# Editing an antibody Fv against Hfq

## The starting design

The starting design was an antibody Fv modelled on the RNA chaperone Hfq from Desulfomonile tiedjei. Every structure here was computed, and the changes in binding are likewise a model's predictions rather than observations.

Target sequence: MPKTHFNIQDQFLNQVRKARIEVEVLLLSGDSIKGYVRSFDSFCIIIEDHDDIKLVYKHALSLIRAAEPGAKIPGLV

Starting design: VH: QVQLVQSGAEVKKPGASVKVSCKASGYTFTAYYIHWVRQAPGQGLEWIGKIRPEDGKAHFNQKFEDRATLTVDRSTSTVYMELSSLRSEDTAVYYCAKLPTGDLDYWGQGTTVTVSS VL: DIQMTQSPSSLSASVGDRVTITCRTSGNDDDPVAWYQQKPGKAPKLLIYNNKYLADAVPSRFSGSGSGTDYTLTISSLQPEDFATYYCQHRELSVYTFGGGTKVEIK

The two are predicted to dock like this:
């Protein structure tokens, strides 16, 4: 087990960002958005889809998944 | 099983347009991009663009942005690639493909487009 | 758009040889690279995805490596069925780019 601050959220977000995996973000409102994780911090995620850039607040989302079912996300343990 | 079946060969004159179809089956059509790739005789692979069938959003290689159009008919699970203002250098085999970010790819059989005077 | 410079454009090798093919990108560092094999008259087939992971049913003699702008495909011991053309492919968000290809021939 790592001694550092293991953060499942950061691990997931980093892996989809590095592998350039398009994600679908489901909001608590029931809406969804698709795009690529450009960057994130403790509170927010920047999602980019072509020219459309959105700042998503982590507290307003339900889940994040690969936009294409069965996408392989390398490096997840 | 996943299948991508393309329309038949086309012979066109310079300046005309060609529209190639790609009918998908065996998977959830709207969930995956369909890509178009061409290969001129004796040449390498050239990516043309891709389309997201769910909303019809397309992305293109800059080289083709002015001449290529990708469309989708969700009711028939079919994608269309149209290339306008054809030139002799557009003579190629055109493939549609399902190119996921994972470990499996699927390709259509290819459509030969010949542009000649 | 991203450019992929693939080298060599062709090579001759014998069964059992170690073959190395390289690609260099002009794009962003650490963007995913894939490798495809194509035999005459056939559609391409995925070999390697995300730089180094073997695609389904690909023999372990194939391997990929690299990071930043430089990537390699290696065939550790060339087999008769490996004589084909190989393409690298860079993926940046919404844009895909193929290298020029490397034809691997007998001799």
């Amino acid at each position: 087990m790592p001694k550092t601050h293991f953060n499942i959220q950061d691990q997931f977000l980093n892996q989809v960002r590095k592998a350039r995996i398009e994600v679908e973000v489901l909001l608590l409102s029931g809406d969804s958005i698709k795009g690529y994780v450009r960057s994130f911090d403790s509170f927010c995620i920047i999602i980019e889809d072509h020219d459309d850039i959105k700042l998503v607040y982590k507290h307003a989302l339900s889940l994040i998944r690969a936009a294409e079912p069965g996408a392989k996300i390398p490096g997840l343990v | 099983q996943v299948q991508l079946v393309q329309s038949g060969a086309e012979v066109k004159k310079p300046g005309a347009s060609v529209k190639v179809s790609c009918k998908a089956s065996g998977y959830t059509f709207t969930a995956y991009y369909i890509h178009w790739v061409r290969q001129a005789p004796g040449q390498g692979l050239e990516w043309i663009g891709k389309i997201r069938p769910e909303d019809g959003k397309a992305h293109f290689n800059q080289k083709f942005e002015d001449r290529a159009t990708l469309t989708v008919d969700r009711s028939t699970s079919t994608v269309y690639m149209e290339l306008s203002s054809l030139r002799s250098e557009d003579t190629a085999v055109y493939y549609c493909a399902k190119l996921p970010t994972g470990d499996l790819d699927y390709w259509g059989q290819g459509t030969t487009v010949t542009v000649s005077s | 758009d991203i450019q992929m410079t693939q080298s060599p454009s062709s090579l001759s090798a014998s069964v059992g040889d170690r073959v190395t093919i390289t690609c260099r990108t002009s794009g962003n560092d650490d963007d995913p690279v894939a490798w495809y094999q194509q035999k005459p008259g056939k559609a391409p087939k995925l070999l390697i995805y995300n730089n180094k992971y073997l695609a389904d049913a690909v023999p372990s003699r194939f391997s990929g490596s690299g990071s930043g702008t430089d990537y390699t495909l290696t065939i550790s011991s060339l087999q008769p069925e490996d004589f084909a053309t190989y393409y690298c492919q860079h993926r940046e968000l919404s844009v895909y780019t193929f290298g020029g290809g490397t034809k691997v021939e007998i001799k």

HC and LC mark the binder's heavy and light chains, numbered sequentially rather than by an antibody scheme. Residues without a chain label belong to the target.

In CDR-H1, HC A31 and HC Y32 lay against P69, while HC Y33 hydrogen-bonded to E22 and E68. CDR-H2 supplied salt bridges, from HC R52 to E22 and D49, HC E54 to K34, and HC K57 to D49. On the light-chain side, LC D31 paired with R20, LC P32 rested on A19 and R20, and LC L93 met Y36. LC Y49, LC N50 and LC Y53 covered the loop carrying K72 and P74.

## Trial 1: HC G102->E/D103->E

Both CDR-H3 residues, which had only grazed K72, became glutamate. The variant scored below the starting design, which remained the baseline. It could not be placed on the target with confidence, so contacts offered no explanation. Losing a flexible glycine may have disturbed the loop, but the edits were not tested separately.

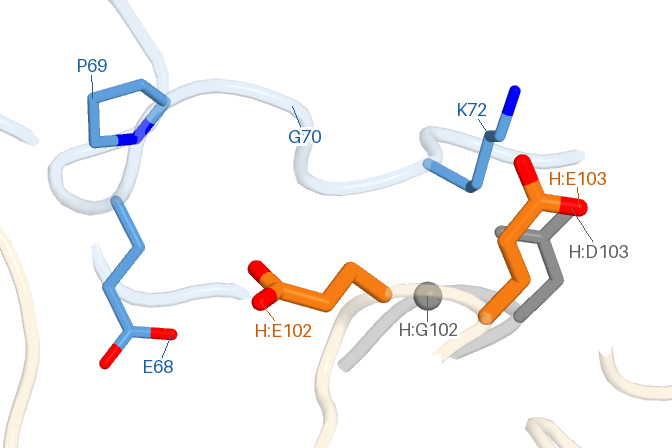
HC G102->E/D103->E near E68, P69 and K72, with old side chains in gray, new ones in orange and target residues in blue. Throughout, dashed lines are the polar contacts of just the one model drawn; only those that persist from model to model count as bonds in the text.

## Trial 2: HC A58->V / LC L93->I

HC A58 in CDR-H2 had no consistent target contact. LC L93 in CDR-L3 lay against Y36 and hydrogen-bonded to it through its own backbone. Predicted binding was far stronger, and the pair became the new baseline.

HC V58 merely brushed H50. LC I93 lacked the hydrogen bond but contacted R20 as well as Y36. Isoleucine branches nearer the backbone than leucine and may have fitted better between those side chains, though neither edit could be credited alone.

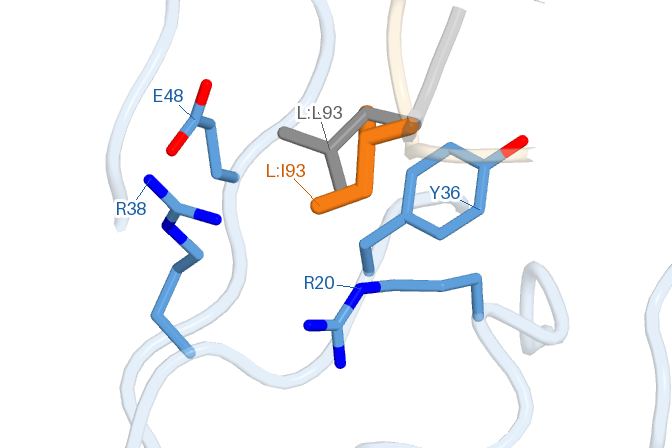
LC L93->I beside R20, Y36, R38 and E48.

## Trial 3: HC H59->K

HC H59 in CDR-H2 had leaned on H50 and formed a hydrogen bond with it. Lysine outperformed histidine in silico, and the edit was carried forward.

HC K59 itself made only faint contact with H50, but HC Y33 now settled against that residue. Removing the histidine ring may have made room for the tyrosine, and a positive charge plausibly suited a loop containing D49 and D51.

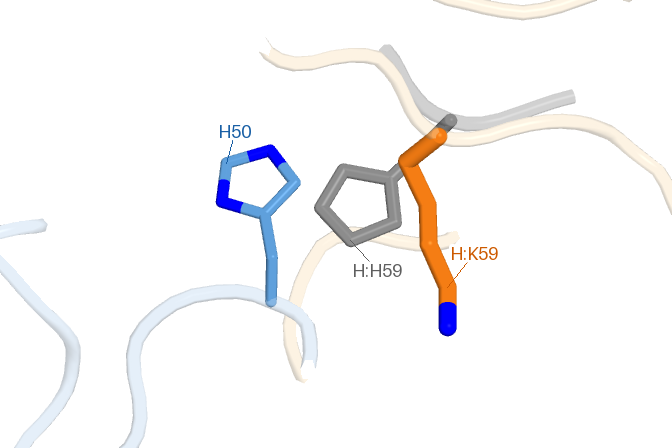
HC H59->K next to H50.

## Trial 4: HC R52->N / LC S94->E

HC R52 in CDR-H2 had formed salt bridges with E22 and D49, and LC S94 in CDR-L3 had sat against Y36. The variant scored far below the baseline and was dropped.

No reliable pose emerged. A short, neutral asparagine could not have reproduced the arginine's salt bridges, which made it a likely cause, although the glutamate may also have been a poor neighbour for Y36.

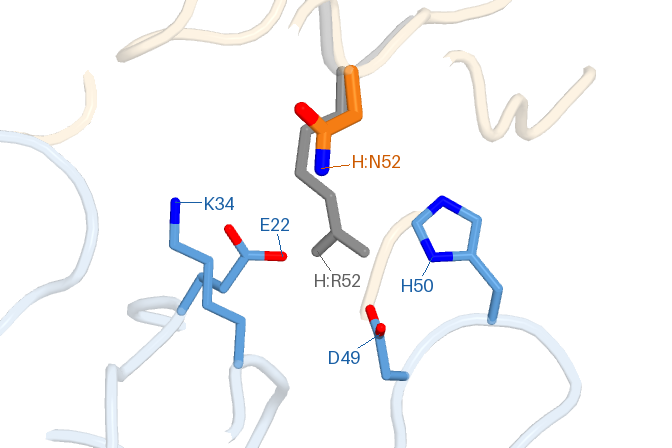
HC R52->N near E22, K34, D49 and H50, with the variant overlaid on the earlier design's pose.

## Trial 5: LC P32->K/S94->D

LC P32 in CDR-L1 had rested on A19 and R20, and LC S94 on Y36. Together the edits were predicted to be strongly deleterious, and neither was kept.

The placement was too uncertain to read contacts from. Lysine would have brought positive charge toward K18 and R20 while removing proline's restraint on the loop. Alternatively, since both acidic replacements of LC S94 appeared in much lower-scoring variants, that position may have tolerated negative charge poorly.

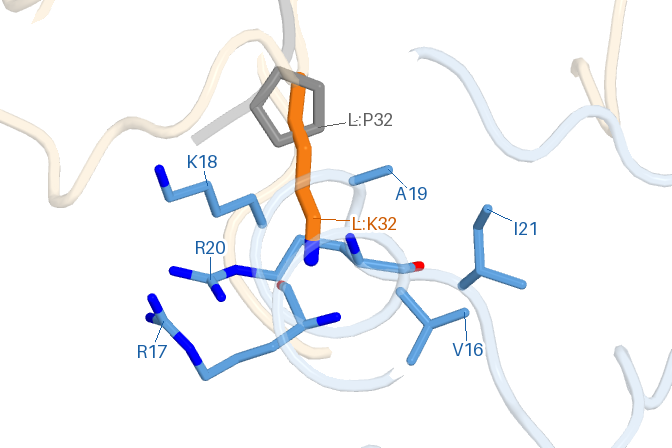
LC P32->K near K18, A19 and R20, with the variant superimposed on the earlier design's pose.

## Trial 6: HC R52->K/T101->I

HC R52 had bridged E22 and D49, while HC T101 in CDR-H3 had lightly touched R20, I21, E68, A71 and K72. The modelled interaction got much weaker, so the baseline stood.

HC I101 made nonpolar contact with I21. HC K52 still paired with E22, but no longer with D49, and its charge sat near that of K34. HC Y33 also lost its hydrogen bond to E22 and its contact with H50. This suggested that charge alone was insufficient, and that arginine's broad guanidinium group was needed to span the acidic residues, though the isoleucine may have contributed to the drop.

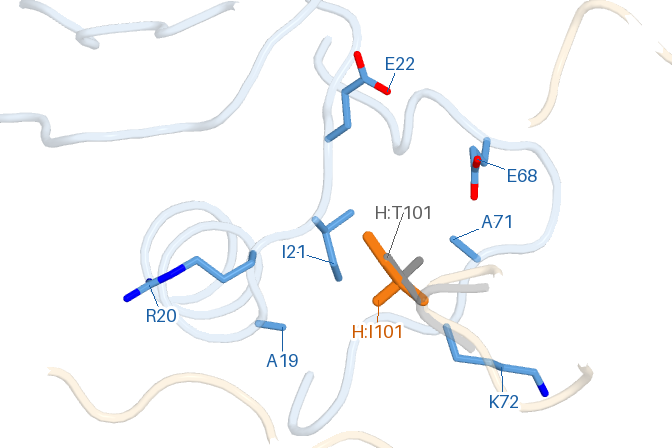
HC T101->I among R20, I21, E68, A71 and K72.

## Trial 7: HC Y32->V / LC P32->F

HC Y32 in CDR-H1 had covered E68 and P69 and hydrogen-bonded to the P69 backbone. LC P32 had lain on A19 and R20. This combination underperformed badly in silico and was discarded.

HC V32 scarcely reached E68 and P69. LC F32 contacted K18, A19 and P74 but not R20, while LC N50 and LC Y53 both came away from P74. The valine was probably too small for its site, and the phenylalanine may have displaced its neighbours.

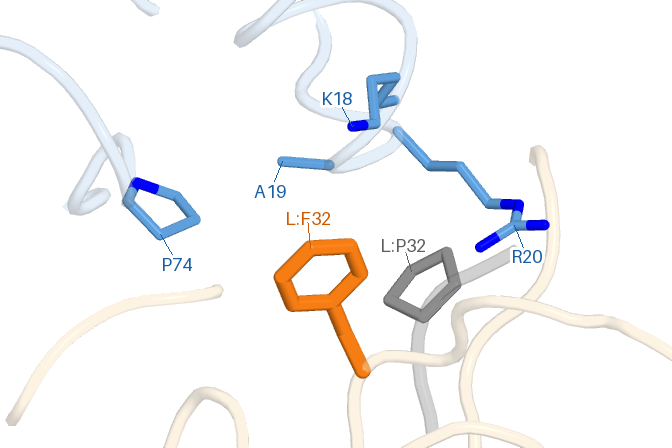
LC P32->F beside K18, A19, R20 and P74.

## Trial 8: HC Y32->I/K59->Y

This trial replaced HC Y32, which engaged E68 and P69, along with HC K59, which only skimmed H50. Predicted binding was much weaker, and the baseline was retained.

HC I32 kept contact with E68 but lost P69. HC Y59 lay against H50 and hydrogen-bonded to its backbone, and HC K98 gained a salt bridge with E68. However, the HC Y33 backbone bond to E68 and the LC Y49 contact with K72 disappeared. The gains apparently could not make up for the losses, of which the tyrosine's hold on P69 was a plausible major one.

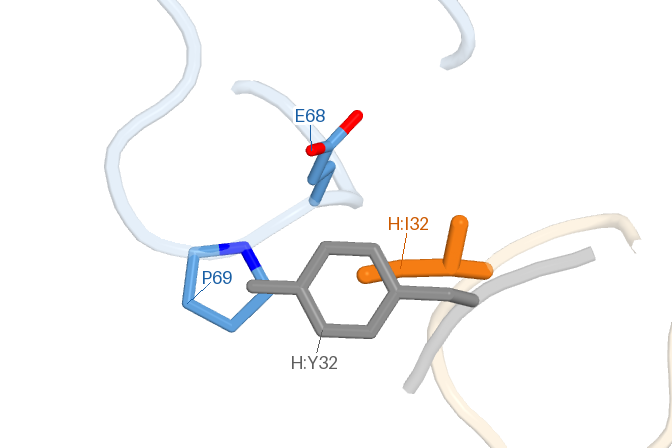
HC Y32->I next to E68 and P69.

## Trial 9: HC Y33->V / LC N50->E

HC Y33 in CDR-H1 had contacted E22 and H50, hydrogen-bonding to E22 and, through its backbone, to E68. LC N50 in CDR-L2 had rested on P74. The pair scored well below the baseline, by a large margin, and was set aside.

HC V33 retained only marginal contact with E22 and E68, whereas LC E50 kept P74 and added A19. Elsewhere, HC K98 paired with E68, HC T101 met I21, and LC Y49 left K72. Valine has neither tyrosine's reach nor its hydroxyl, making it the likelier culprit.

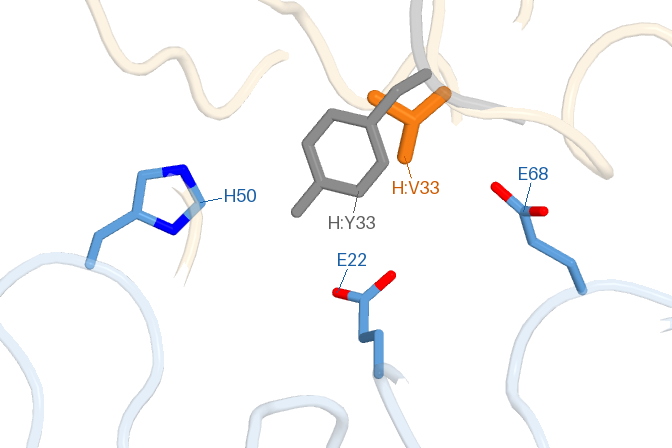
HC Y33->V near E22, H50 and E68.

## Trial 10: HC Y33->D/D103->N

HC Y33 had linked E22, H50 and E68, and HC D103 in CDR-H3 lay against K72 in this baseline. The edits were predicted to be highly deleterious and were not adopted.

The model found no dependable pose. Aspartate would have replaced an aromatic ring with negative charge near E22 and E68, while asparagine removed a charge complementary to K72. Either change could have been responsible.

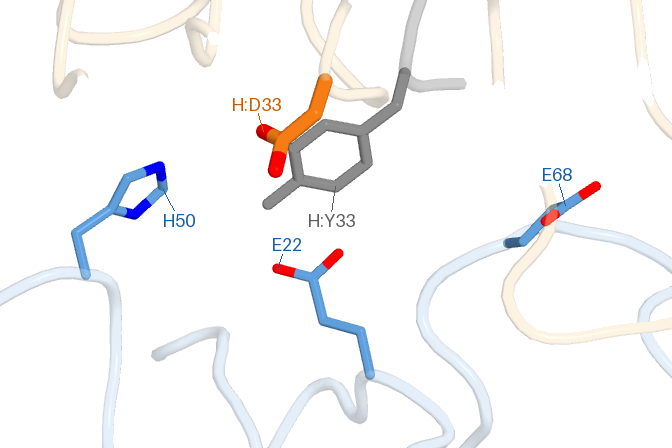
HC Y33->D with E22, H50 and E68.

## Trial 11: LC D30->E/Y49->W

LC D30 in CDR-L1 had grazed K18, and the framework residue LC Y49 had lain against K72. The pair was predicted to be roughly neutral, leaving the baseline unchanged.

LC E30 still made only glancing contact with K18. LC W49 kept K72 and extended to P74. Both edits preserved the side chain's character, which may explain why they were tolerated, but the larger ring brought no evident benefit.

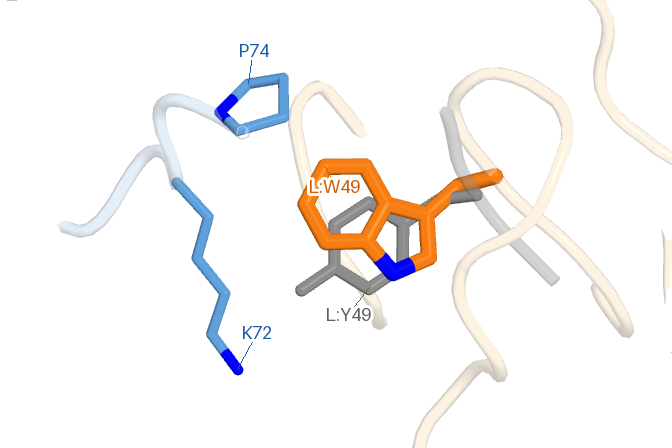
LC Y49->W beside K72 and P74.

## Trial 12: LC N51->T

LC N51 in CDR-L2 had made no lasting contact with the target. With threonine there, the design scored about level with the baseline, and the edit was not kept. LC T51 also stayed clear of the target, so this exchange of small polar residues probably had little to act on.

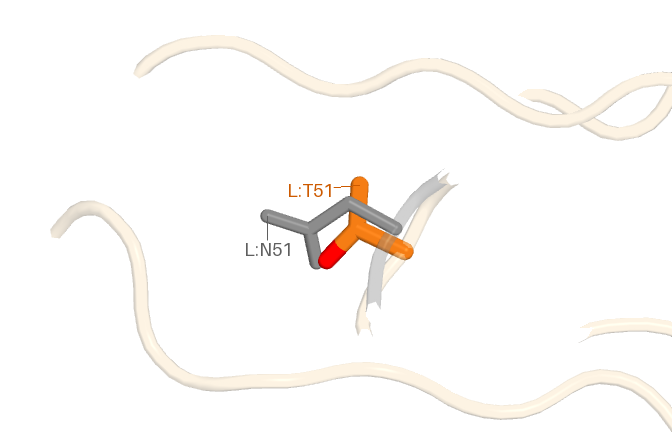
LC N51->T, with no target residue near enough to be drawn.

## Trial 13: HC D103->S / LC N50->R

HC D103 had sat against K72, and LC N50 against P74. The modelled interaction became far weaker, and both edits were abandoned.

Without a trustworthy pose, the cause remained open. Removing an acid and adding an arginine near K72 may have created repulsion. Every variant that altered HC D103 lacked a confident pose, including the one with glutamate, so aspartate's particular shape may have mattered too. Each of those variants carried a second edit, however.

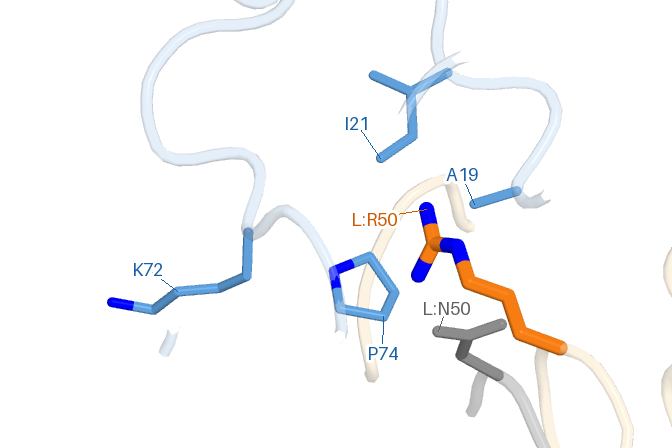
LC N50->R near A19, I21, K72 and P74.

## Trial 14: LC I93->M

LC I93, introduced in trial 2, had contacted R20 and Y36. Methionine underperformed it in silico, so isoleucine stayed.

LC M93 held on to Y36 but lost R20, which the original leucine had also failed to engage. This single edit suggested that a compact side chain branched near the backbone suited the site better than a long, flexible one.

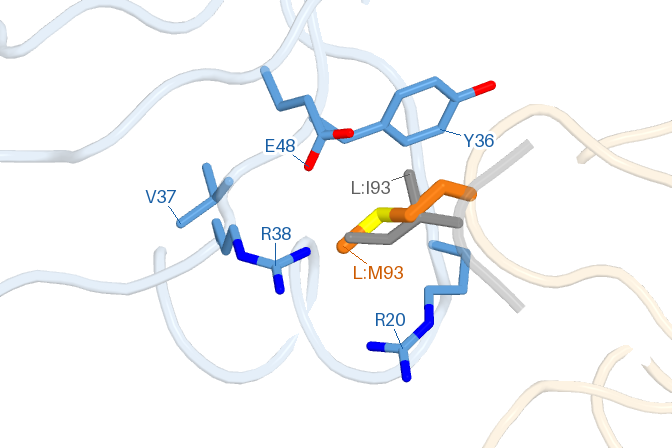
LC I93->M among R20, Y36, R38 and E48.

## Trial 15: HC Y32->D

This time HC Y32, with its ring against E68 and P69 and its hydrogen bond to the P69 backbone, was changed alone. Predicted binding was far weaker, and the tyrosine was retained.

HC D32 lost those contacts and put negative charge close to E68. HC Y33 lost its backbone bond to E68, while HC E54 gained packing against K34. Repulsion probably contributed, but the variants with uncharged valine and isoleucine had also fared poorly, pointing to the missing ring and hydroxyl as the shared problem.

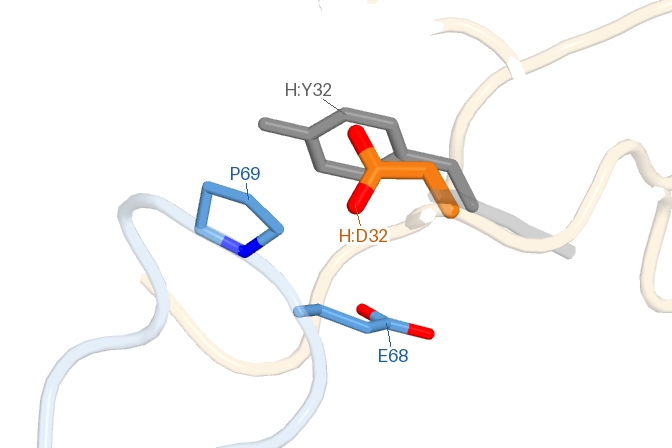
HC Y32->D next to E68 and P69.

## Trial 16: LC P32->Q

LC P32, which sat on A19 and R20, was replaced with no accompanying edit. The variant scored below the baseline and went no further.

LC Q32 preserved both contacts and added a hydrogen bond to the K18 backbone, and HC T101 gained one to E68. However, neighbouring LC D31 lost its salt bridge with R20. Proline may have held CDR-L1 in the shape needed for that pairing, an idea consistent with the lysine and phenylalanine variants.

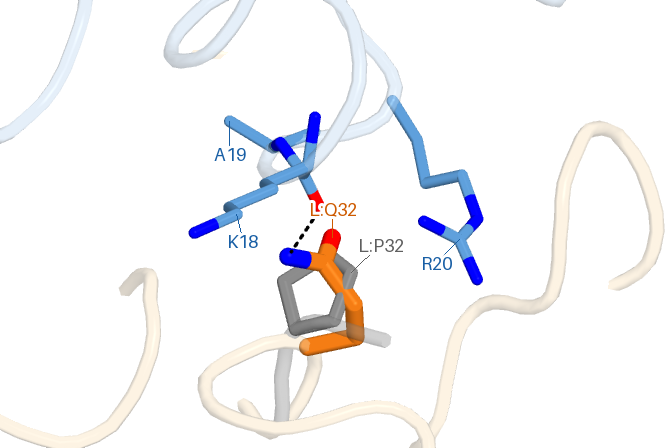
LC P32->Q beside K18, A19 and R20.

## Trial 17: HC A31->D / LC E92->G

HC A31 in CDR-H1 had rested on P69, and LC E92 in CDR-L3 had just brushed R20. The pair was predicted to be beneficial and became the baseline.

HC D31 stayed against P69, and LC G92 made no regular target contact. The gains lay elsewhere: HC K59 settled against H50 and formed a salt bridge with D51, and HC T101 met I21. Lost were the HC Y33 backbone bond to E68, a hydrogen bond from HC K50 to Y36, and the LC Y49 contact with K72. Glycine may have let the interface shift slightly, but the edited residues' own contacts did not explain the improvement.

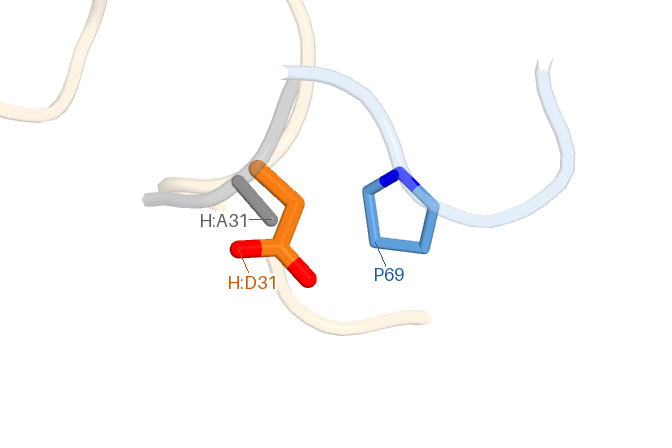
HC A31->D next to P69.

## The resulting design

The best design overall came from trial 17 and carried HC A31->D/A58->V/H59->K and LC E92->G/L93->I. It scored far above the starting design, and its interface was predicted with confidence.

Final design: VH: QVQLVQSGAEVKKPGASVKVSCKASGYTFTDYYIHWVRQAPGQGLEWIGKIRPEDGKVKFNQKFEDRATLTVDRSTSTVYMELSSLRSEDTAVYYCAKLPTGDLDYWGQGTTVTVSS VL: DIQMTQSPSSLSASVGDRVTITCRTSGNDDDPVAWYQQKPGKAPKLLIYNNKYLADAVPSRFSGSGSGTDYTLTISSLQPEDFATYYCQHRGISVYTFGGGTKVEIK

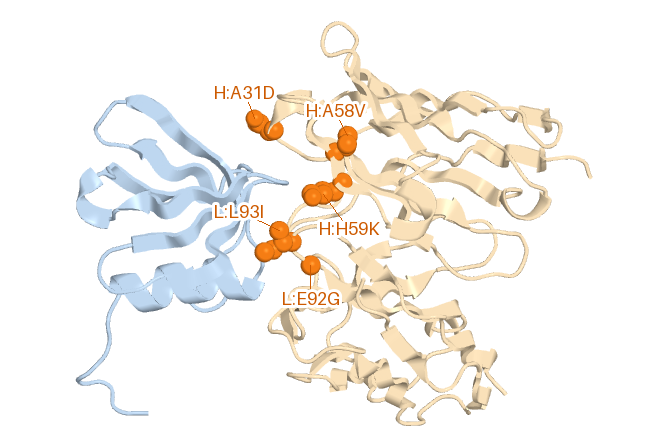
The final complex, with the target in pale blue, the binder in pale orange and side chains that differ from the start as orange spheres.

## What the predictions favored

The predictions favored tyrosine at HC 32, covering E68 and P69, and at HC 33, meeting E22 and H50. They also favored positive charge facing the acidic patch, with arginine at HC 52 spanning E22 and D49 and lysine at HC 59 near H50 and D51. The salt bridges from HC K57 to D49 and HC E54 to K34 persisted but were never tested by edits.

Around R20, the preferred arrangement was a rigid proline at LC 32, beside the salt-bridging LC D31, and a branched isoleucine at LC 93 against R20, Y36 and R38. The evidence was clearest for HC Y32, HC K59, LC P32 and LC I93, where single edits isolated the effect.

The predictions argued against smaller or acidic replacements for the CDR-H1 tyrosines and against replacing HC R52 or LC P32. Less certainly, they disfavored altering HC D103 or placing an acid at LC 94. Conservative edits at LC 30, 49 and 51 made little predicted difference, and new contacts seldom appeared to repay the loss of an established anchor.